Fitting an antibody to a dioxygenase ferredoxin

How does an antibody grip a patch where acidic side chains, exposed loop backbone and greasy groups sit side by side? Covering the greasy groups pays, but any polar group that loses its water needs a new partner. That is the problem posed by our target, the ferredoxin subunit of bifunctional 3-phenylpropionate/cinnamic acid dioxygenase.

Here is the target: MTTANGFVRVCALSELEQDTPKRVEVGQTPISIVRTEGEVYAINDICSHANVSLSEGEVEGCQIECWLHGSSFDLRTGKPSGLPATQPVPVYPVKIEGDDVLVSVTQES

And here is the starting antibody Fv: VH: QITLKESGPTLVKPTQTLTLTCTVSGFKLKKSSVHWIRQPPGKALEWLGVILKSGRTIYNAAFMSRLTITKDNSKNQVVLTMNNMDPVDTATYYCARPVKPPHSEIYWGQGTLVTVSS VL: DIQMTQSPSSLSASVGDRVTITCKASQDLFAELAWYQQKPGKAPKLLIYDYSQLDTGVPDRFSGSGYGTDFTFTISSLQPEDIATYFCQQKMSRPVTFGQGTKLEIK

Structure prediction before any mutation:
């Protein structure tokens, strides 16, 4: 799908179940798409603490928690909100156009 | 007091399906994940998988084709089902509850030995 | 999968001896390594997490060192109650994997 400013359609909005992460790929970048509390977020899928997929984890509020060590990250900023992680995970801009969820990995958020 | 206890058959024939139940006490399954881990006699522990607070599961790829973990939060039970058992699956099976840092104690069940033989 | 290789596979030592066990990982674990003690017929007991941190209530004769791919577990002065199998565990990636164990016996 051709996009302006590097936005790529990654899934349908209707595919996103509340609080259930969906893993998608943009190029070689794995991304966890999370619909929670009326918003859609995009965060890099790899935990900064261990080599573990955040899409395998759990969502509570605007936080996503890694299942292996319990590290959690703010979905808005990617900053760790719970130990043991101390480093952020990249977040990406999201656009919603109708039923299309679009994400840019080349645009700073 | 947190406890986990595995129960189920101790002898299974090759090709049969193993079903083990982990009964928990002292915590809610909605508040903690539960792991299944096994140890063949005299060999290294093998991580099988985990069922998360939400009920989602993550499996070791080596076992995922024949492994299912489920739970019933109201009954305080986590169930392991493993199809097509083979003598190499003879092991002590444990369920375990992790603890978040800085407290790294893991609460293990006592384990149950399952022997797979004719 | 990350392979965990321990050395030695068995060890015989006298009370009061310093005991050293090593664990080598096939990939960089950074600090994500734990050491367990397992007595016959019992579930494993965590001794050390994050390669060097003693778990609550663990005697200070136990210690861990290393980093990355090469880790060392030490008992500074062996006691009779330390007879057990010891093994390492990585928690860096799925699946979680364990060393094959080192059986420790008293001479």
């Amino acid at each position: 799908m051709t996009t302006a400013n590097g936005f790529v359609r990654v899934c349908a909005l209707s595919e996103l179940e509340q609080d259930t992460p969906k893993r998608v790929e943009v190029g070689q970048t794995p991304i966890s798409i999370v619909r929670t509390e009326g918003e859609v977020y995009a965060i890099n899928d790899i935990c900064s603490h261990a080599n573990v997929s955040l899409s395998e984890g759990e969502v509570e509020g605007c936080q996503i928690e890694c299942w292996l060590h319990g590290s959690s990250f703010d979905l808005r900023t990617g900053k760790p909100s719970g130990l043991p992680a101390t480093q952020p995970v990249p977040v990406y801009p999201v656009k919603i156009e109708g039923d299309d969820v679009l994400v840019s990995v080349t645009q700073e958020s | 007091q947190i406890t986990l206890k595995e129960s189920g058959p101790t002898l299974v024939k090759p090709t049969q399906t193993l079903t083990l139940t982990c009964t928990v006490s002292g915590f809610k399954l909605k508040k903690s994940s539960v792991h299944w881990i096994r140890q063949p006699p005299g060999k290294a522990l093998e991580w099988l998988g985990v069922i998360l607070k939400s009920g989602r599961t993550i499996y070791n790829a080596a076992f995922m084709s024949r492994l299912t973990i489920t739970k019933d939060n109201s009954k305080n039970q986590v169930v392991l089902t493993m199809n097509n058992m083979d003598p190499v699956d003879t092991a002590t099976y444990y369920c375990a509850r992790p603890v978040k840092p800085p407290h790294s104690e893991i609460y293990w069940g006592q384990g149950t030995l399952v022997t797979v033989s004719s | 999968d990350i392979q965990m290789t321990q050395s030695p596979s068995s060890l015989s030592a006298s009370v009061g001896d310093r005991v050293t066990i090593t664990c080598k990982a096939s990939q960089d674990l950074f600090a994500e390594l734990a050491w367990y003690q397992q007595k016959p017929g019992k579930a494993p007991k965590l001794l050390i997490y994050d390669y060097s941190q003693l778990d609550t209530g663990v005697p200070d004769r136990f210690s861990g060192s290393g980093y990355g791919t090469d880790f060392t577990f030490t008992i500074s002065s062996l006691q009779p109650e330390d007879i057990a199998t010891y093994f390492c565990q990585q928690k860096m990636s799925r699946p979680v994997t364990f060393g094959q164990g080192t059986k420790l016996e008293i001479k």

Numbering runs sequentially along each chain. Antibody residues carry VH or VL, and all others belong to the target. Every structure and outcome here comes from computation, with nothing measured by experiment.

We begin with E to H at VL position 32, in CDR-L1, where glutamate hydrogen-bonds to H49 and H69. Computed binding goes up, and this mutant becomes the running best. The histidine bonds to the backbone of H49 and rests against H49 and A50, so a ring probably fits this loop better than an acid.

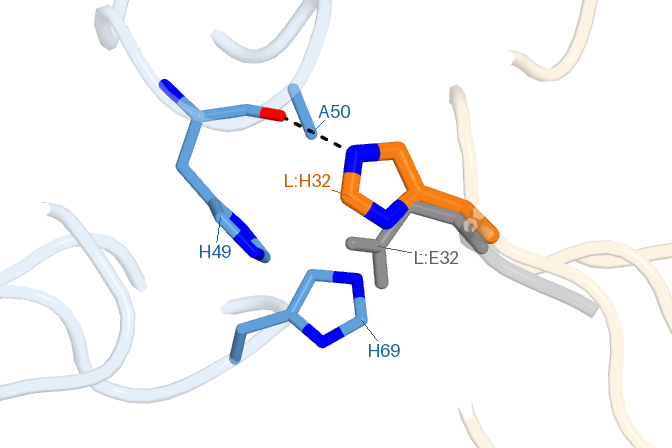
E to H at VL position 32, with the old side chain gray, the new one orange, and target H49, A50 and H69 blue. Only one of the repeated predictions is pictured each time, with dashes for its possible hydrogen bonds; a bond that most other predictions lack is treated as absent in the text.

Now take I to L at VH position 58, H to N at VL position 32 and M to Y at VL position 92. The isoleucine touches E56 and W67, the histidine H49 and A50, and the methionine A50 and N51. Computed binding holds about level, so nothing is kept. Leucine and tyrosine preserve the old contacts, while asparagine bonds to H69 instead. Opposing effects may cancel.

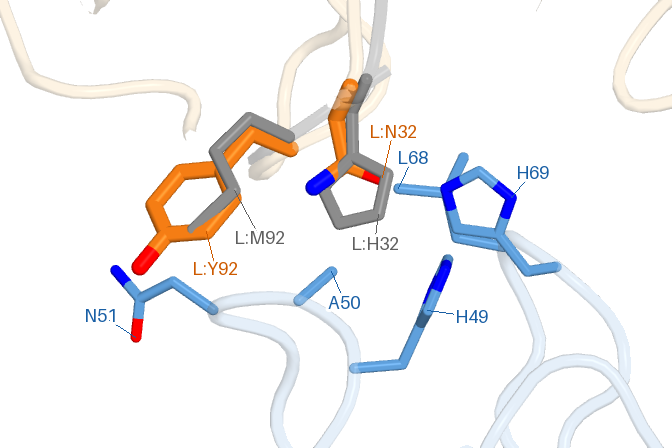
M to Y at VL position 92 and H to N at VL position 32, with H49, A50, N51, L68 and H69.

This mutant pairs S to R at VH position 54, which hydrogen-bonds to E58, with V to M at VL position 96, which grazes L68. Predicted binding hardly moves, and the running best stands. Arginine lies against E58 without a salt bridge and methionine reaches L68, but VH K53 stops packing against E58, perhaps offsetting any gain.

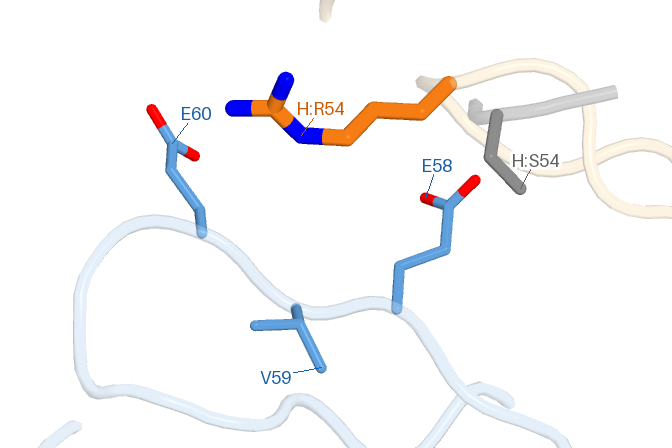
S to R at VH position 54, with E58, V59 and E60.

What about V to P at VL position 96, at the edge of L68? Computed binding is essentially unchanged, and valine stays. Proline only brushes W67 and L68, probably too lightly to matter.

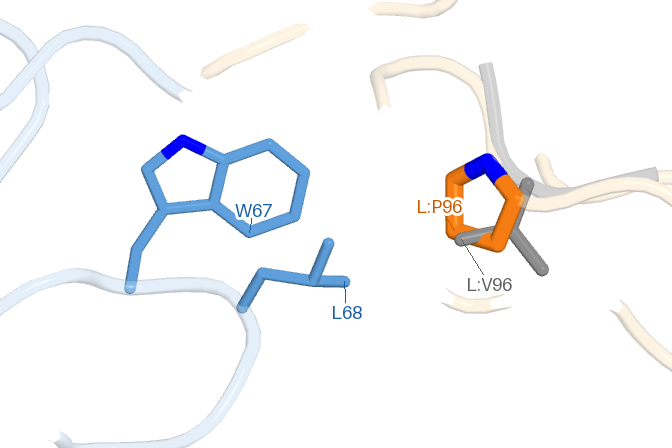
V to P at VL position 96, with W67 and L68.

Next come R to H at VH position 56, I to R at VH position 58 and M to V at VL position 92. The original arginine bonds to the backbone of S55 and G57, isoleucine touches E56 and W67, and methionine meets A50 and N51. Computed binding goes down sharply. The antibody shifts, histidine misses those backbone bonds, the new arginine pairs with E58, and valine's backbone bonds to S53. The lost anchors may be responsible, though no edit is isolated.

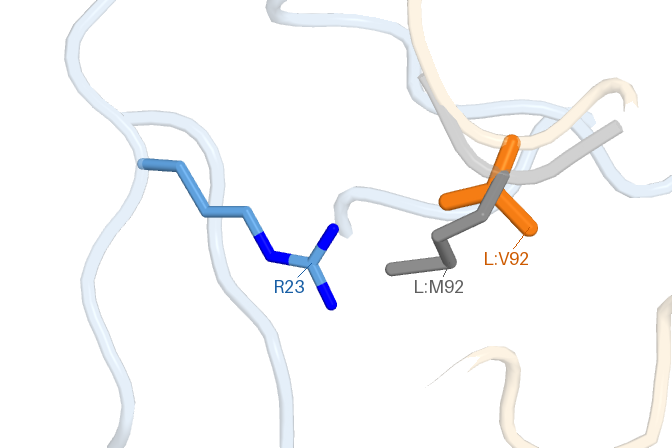
M to V at VL position 92, with R23, the old binder laid onto the new pose.

Consider K to N at VH position 53 with R to Y at VL position 94. The lysine contacts E58 and forms a salt bridge with E65; the arginine forms one with E56 and leans on W67. The pair is predicted to diminish binding greatly. The antibody sits differently, with asparagine bonding to the G57 backbone and tyrosine against W67. Removing positive charges opposite an acidic surface is the likely cost.

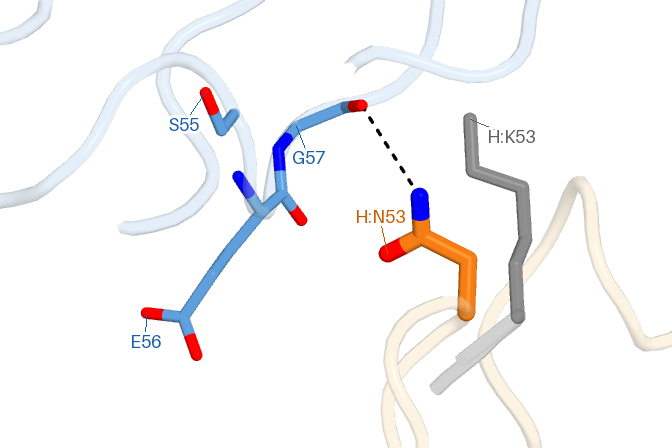
K to N at VH position 53, with S55, E56 and G57, the old binder laid onto the new pose.

Now S to L at VH position 54, which bonds to E58, joins M to Y at VL position 92, beside A50 and N51. Up goes computed binding, and both edits enter the running best. Tyrosine keeps methionine's contacts. Leucine lies against E58 and retains its backbone bond, and VH G55 adds another, although VH K100 loses its salt bridge to E65. CDR-H2 may settle more snugly around E58, but either edit could supply the gain.

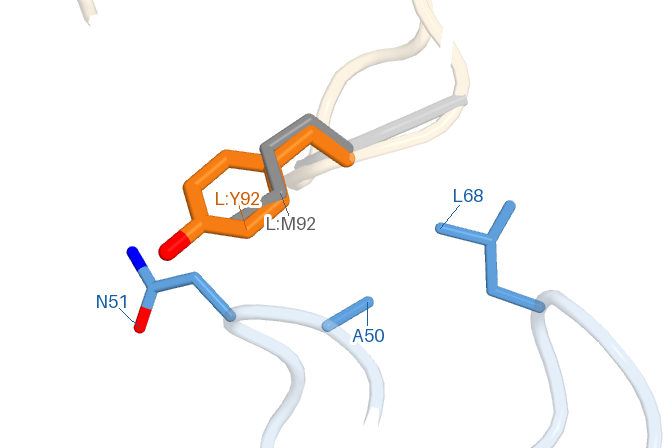
M to Y at VL position 92, with A50, N51 and L68.

The next edit is L to K at VH position 52, where leucine nestles among G57, E58 and W67. Computed binding goes down steeply, and the antibody cannot be placed reliably. Despite the acids nearby, this spot may be too enclosed for a charge.

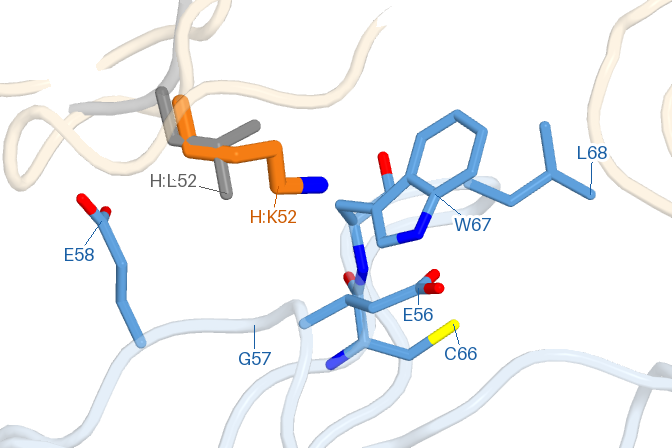
L to K at VH position 52, laid onto the earlier pose, with G57, E58 and W67.

Another mutant combines V to Y at VH position 50, P to V at VH position 101 and H to Q at VL position 32. Valine touches W67, proline L83 and P84, and histidine H49. Together they are predicted to diminish binding severely, and no dependable structure emerges. Tyrosine might crowd W67, but we cannot separate the edits.

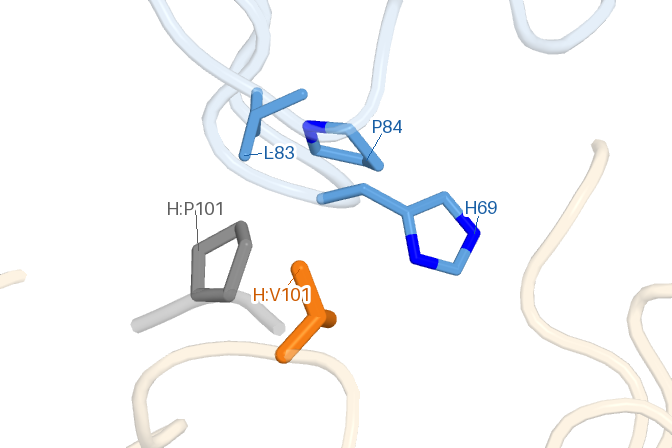
P to V at VH position 101, laid onto the earlier pose, with H69, L83 and P84.

Try L to V at VH position 52, again facing G57, E58 and W67. Computed binding goes down. Valine reaches only E58, and VH R56 loses its backbone bond to that residue. Being greasy is apparently insufficient without leucine's length.

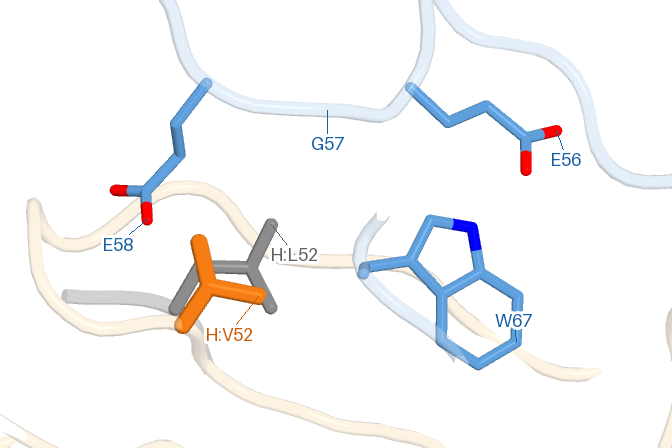
L to V at VH position 52, with E56, G57, E58 and W67.

Staying in VH, we have V to I at position 50, L to Y at position 52 and K to H at position 53. Between them, the old residues contact G57, E58, E65 and W67. Computed binding goes far down, leaving no trustworthy pose. Extra bulk near W67 or the lost positive charge could be the cause.

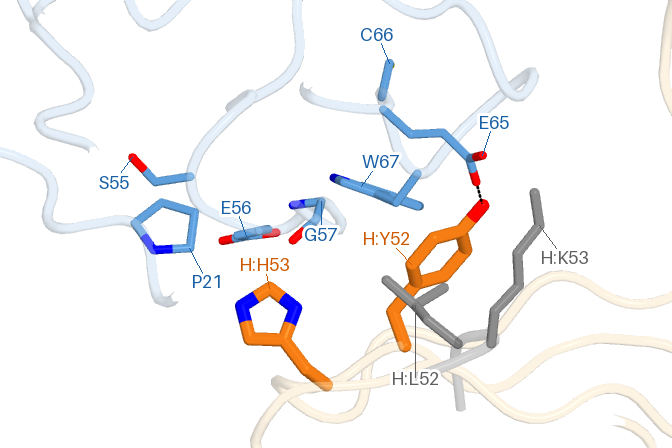
L to Y at VH position 52 and K to H at VH position 53, with G57, E65 and W67.

Here is H to N at VL position 32 alone, replacing the ring against H49. This is predicted to diminish binding. Asparagine bonds to both the H49 backbone and H69, yet gives up the packing, which suggests that the ring's fit matters more than added hydrogen bonding.

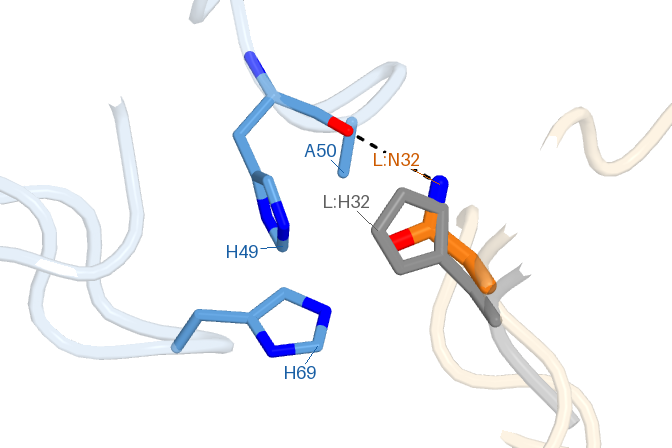
H to N at VL position 32, with H49, A50 and H69.

Now pair L to F at VH position 52, against G57, E58 and W67, with Y to F at VL position 92, against A50 and N51. Computed binding goes down heavily, and the antibody's placement is uncertain. The VL edit removes only a hydroxyl, so the bulky VH ring is the likelier cause, though it is not tested alone.

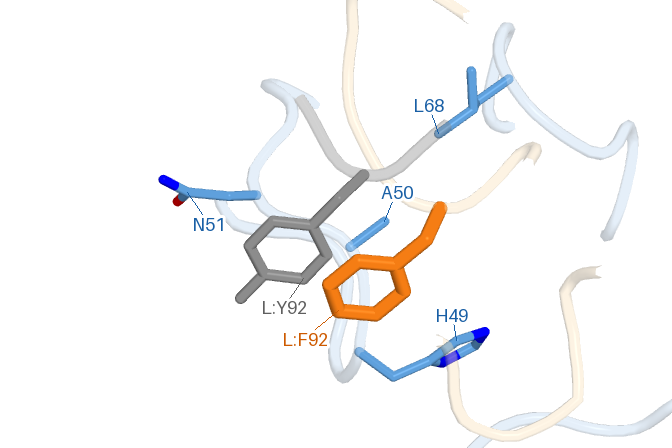
Y to F at VL position 92, with H49, A50, N51 and L68.

What of L to E at VH position 52, with the same neighbours G57, E58 and W67? It is predicted to diminish binding drastically, with no reliable complex to inspect. An acid here would plausibly repel E58 and cover W67 poorly.

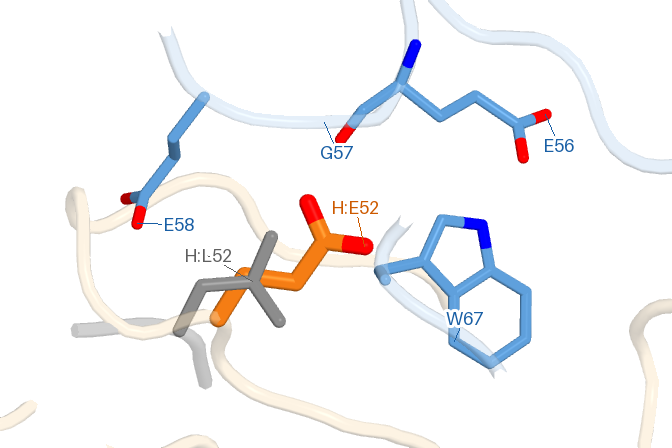
L to E at VH position 52, laid onto the earlier pose, with E56, G57, E58 and W67.

The next mutant carries R to K at VH position 56, P to L at VH position 98 and F to R at VL position 30. The old arginine contacts S55, E56 and E58; the others have no lasting contact. The combination is predicted to boost binding and becomes the running best. Lysine adds a bond to the G57 backbone, and VL R30 reaches the backbone of S48 and H49. Leucine makes no stable contact, but its neighbour VH V99 now meets H69. The new backbone bonds are a plausible reason, though the credit cannot be divided.

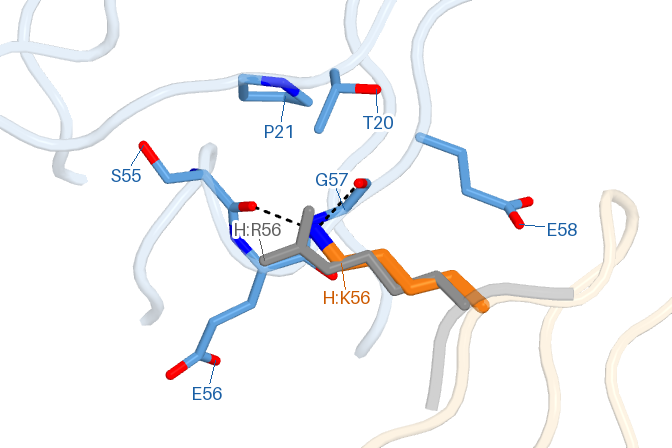
R to K at VH position 56, with S55, E56, G57 and E58.

Take I to L at VH position 58, touching E56 and W67, with K to F at VL position 91, touching L68 and H69. Computed binding goes down. Both replacements keep those partners, while VH V99 leaves H69 and other packing appears, so the contacts offer no clear explanation.

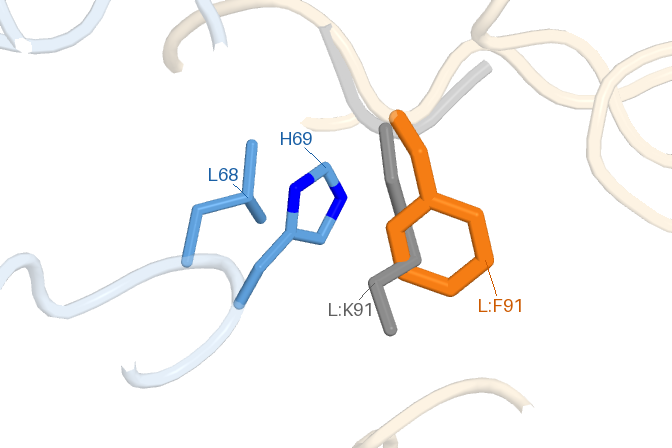
K to F at VL position 91, with L68 and H69.

Then comes L to H at VH position 54, against E58, with S to Q at VL position 93, which skims N51 and L68. Computed binding stays about the same, and neither is kept. Histidine extends to E60 and glutamine bonds to N51, perhaps gaining little over contact with water.

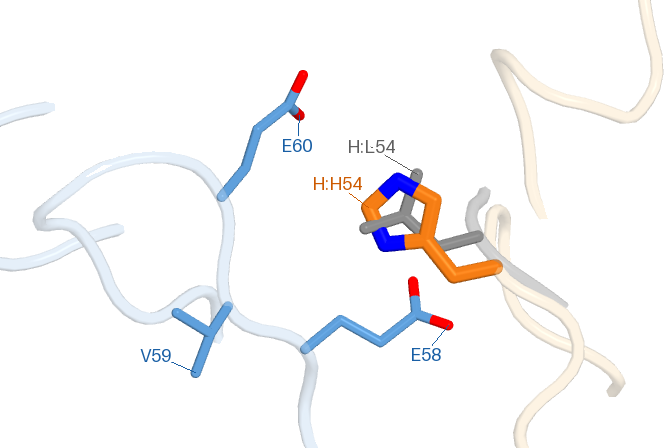
L to H at VH position 54, with E58, V59 and E60.

Now consider R to F at VL position 94, where arginine lies against E56 and W67 and pairs with the charge of E56. Computed binding goes down a long way. Phenylalanine keeps only W67, pointing to the lost salt bridge as the likely reason.

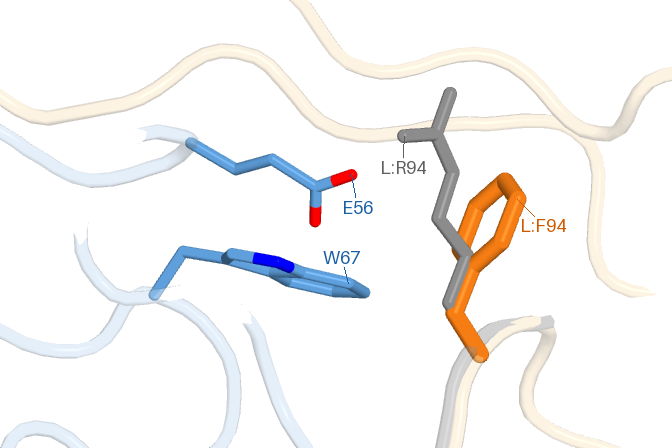
R to F at VL position 94, with E56 and W67.

The overall best therefore carries VH L54, VH K56, VH L98, VL R30, VL H32 and VL Y92. Its computed binding is far above the start's, and its interface is predicted with confidence.

Here is its sequence: VH: QITLKESGPTLVKPTQTLTLTCTVSGFKLKKSSVHWIRQPPGKALEWLGVILKLGKTIYNAAFMSRLTITKDNSKNQVVLTMNNMDPVDTATYYCARLVKPPHSEIYWGQGTLVTVSS VL: DIQMTQSPSSLSASVGDRVTITCKASQDLRAHLAWYQQKPGKAPKLLIYDYSQLDTGVPDRFSGSGYGTDFTFTISSLQPEDIATYFCQQKYSRPVTFGQGTKLEIK

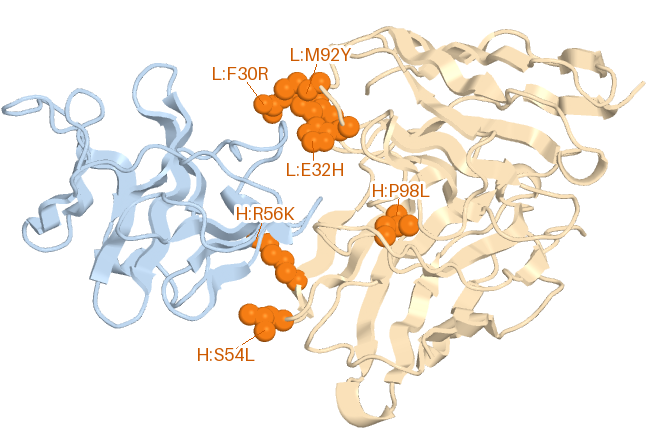
The whole final complex, with the target pale blue, the binder pale orange and side chains that differ from the start as orange spheres.

So what does this target want? The predictions favor a hydrophobic cradle for W67, made of VH W47, VH V50, VH L52 and VH I58. They favor positive charges beside it, with VL R94 facing E56 and, less certainly, VH K53 facing E65. They also favor hydrogen bonds involving backbone: CDR-H2 wrapped around E58, VH K56 reaching S55 through G57, VL Y92 paired with N51, and VL R30 reaching S48 and H49. A histidine ring at VL position 32 suits H49, while VL K91 covers L68 and H69. VH position 54 and VL position 96 appear more forgiving.

The predictions argue against swapping VL R94 for an aromatic residue or VL H32 for glutamate or asparagine. Above all, they favor keeping leucine at VH position 52, where every mutant carrying a shorter, charged or aromatic replacement loses computed binding.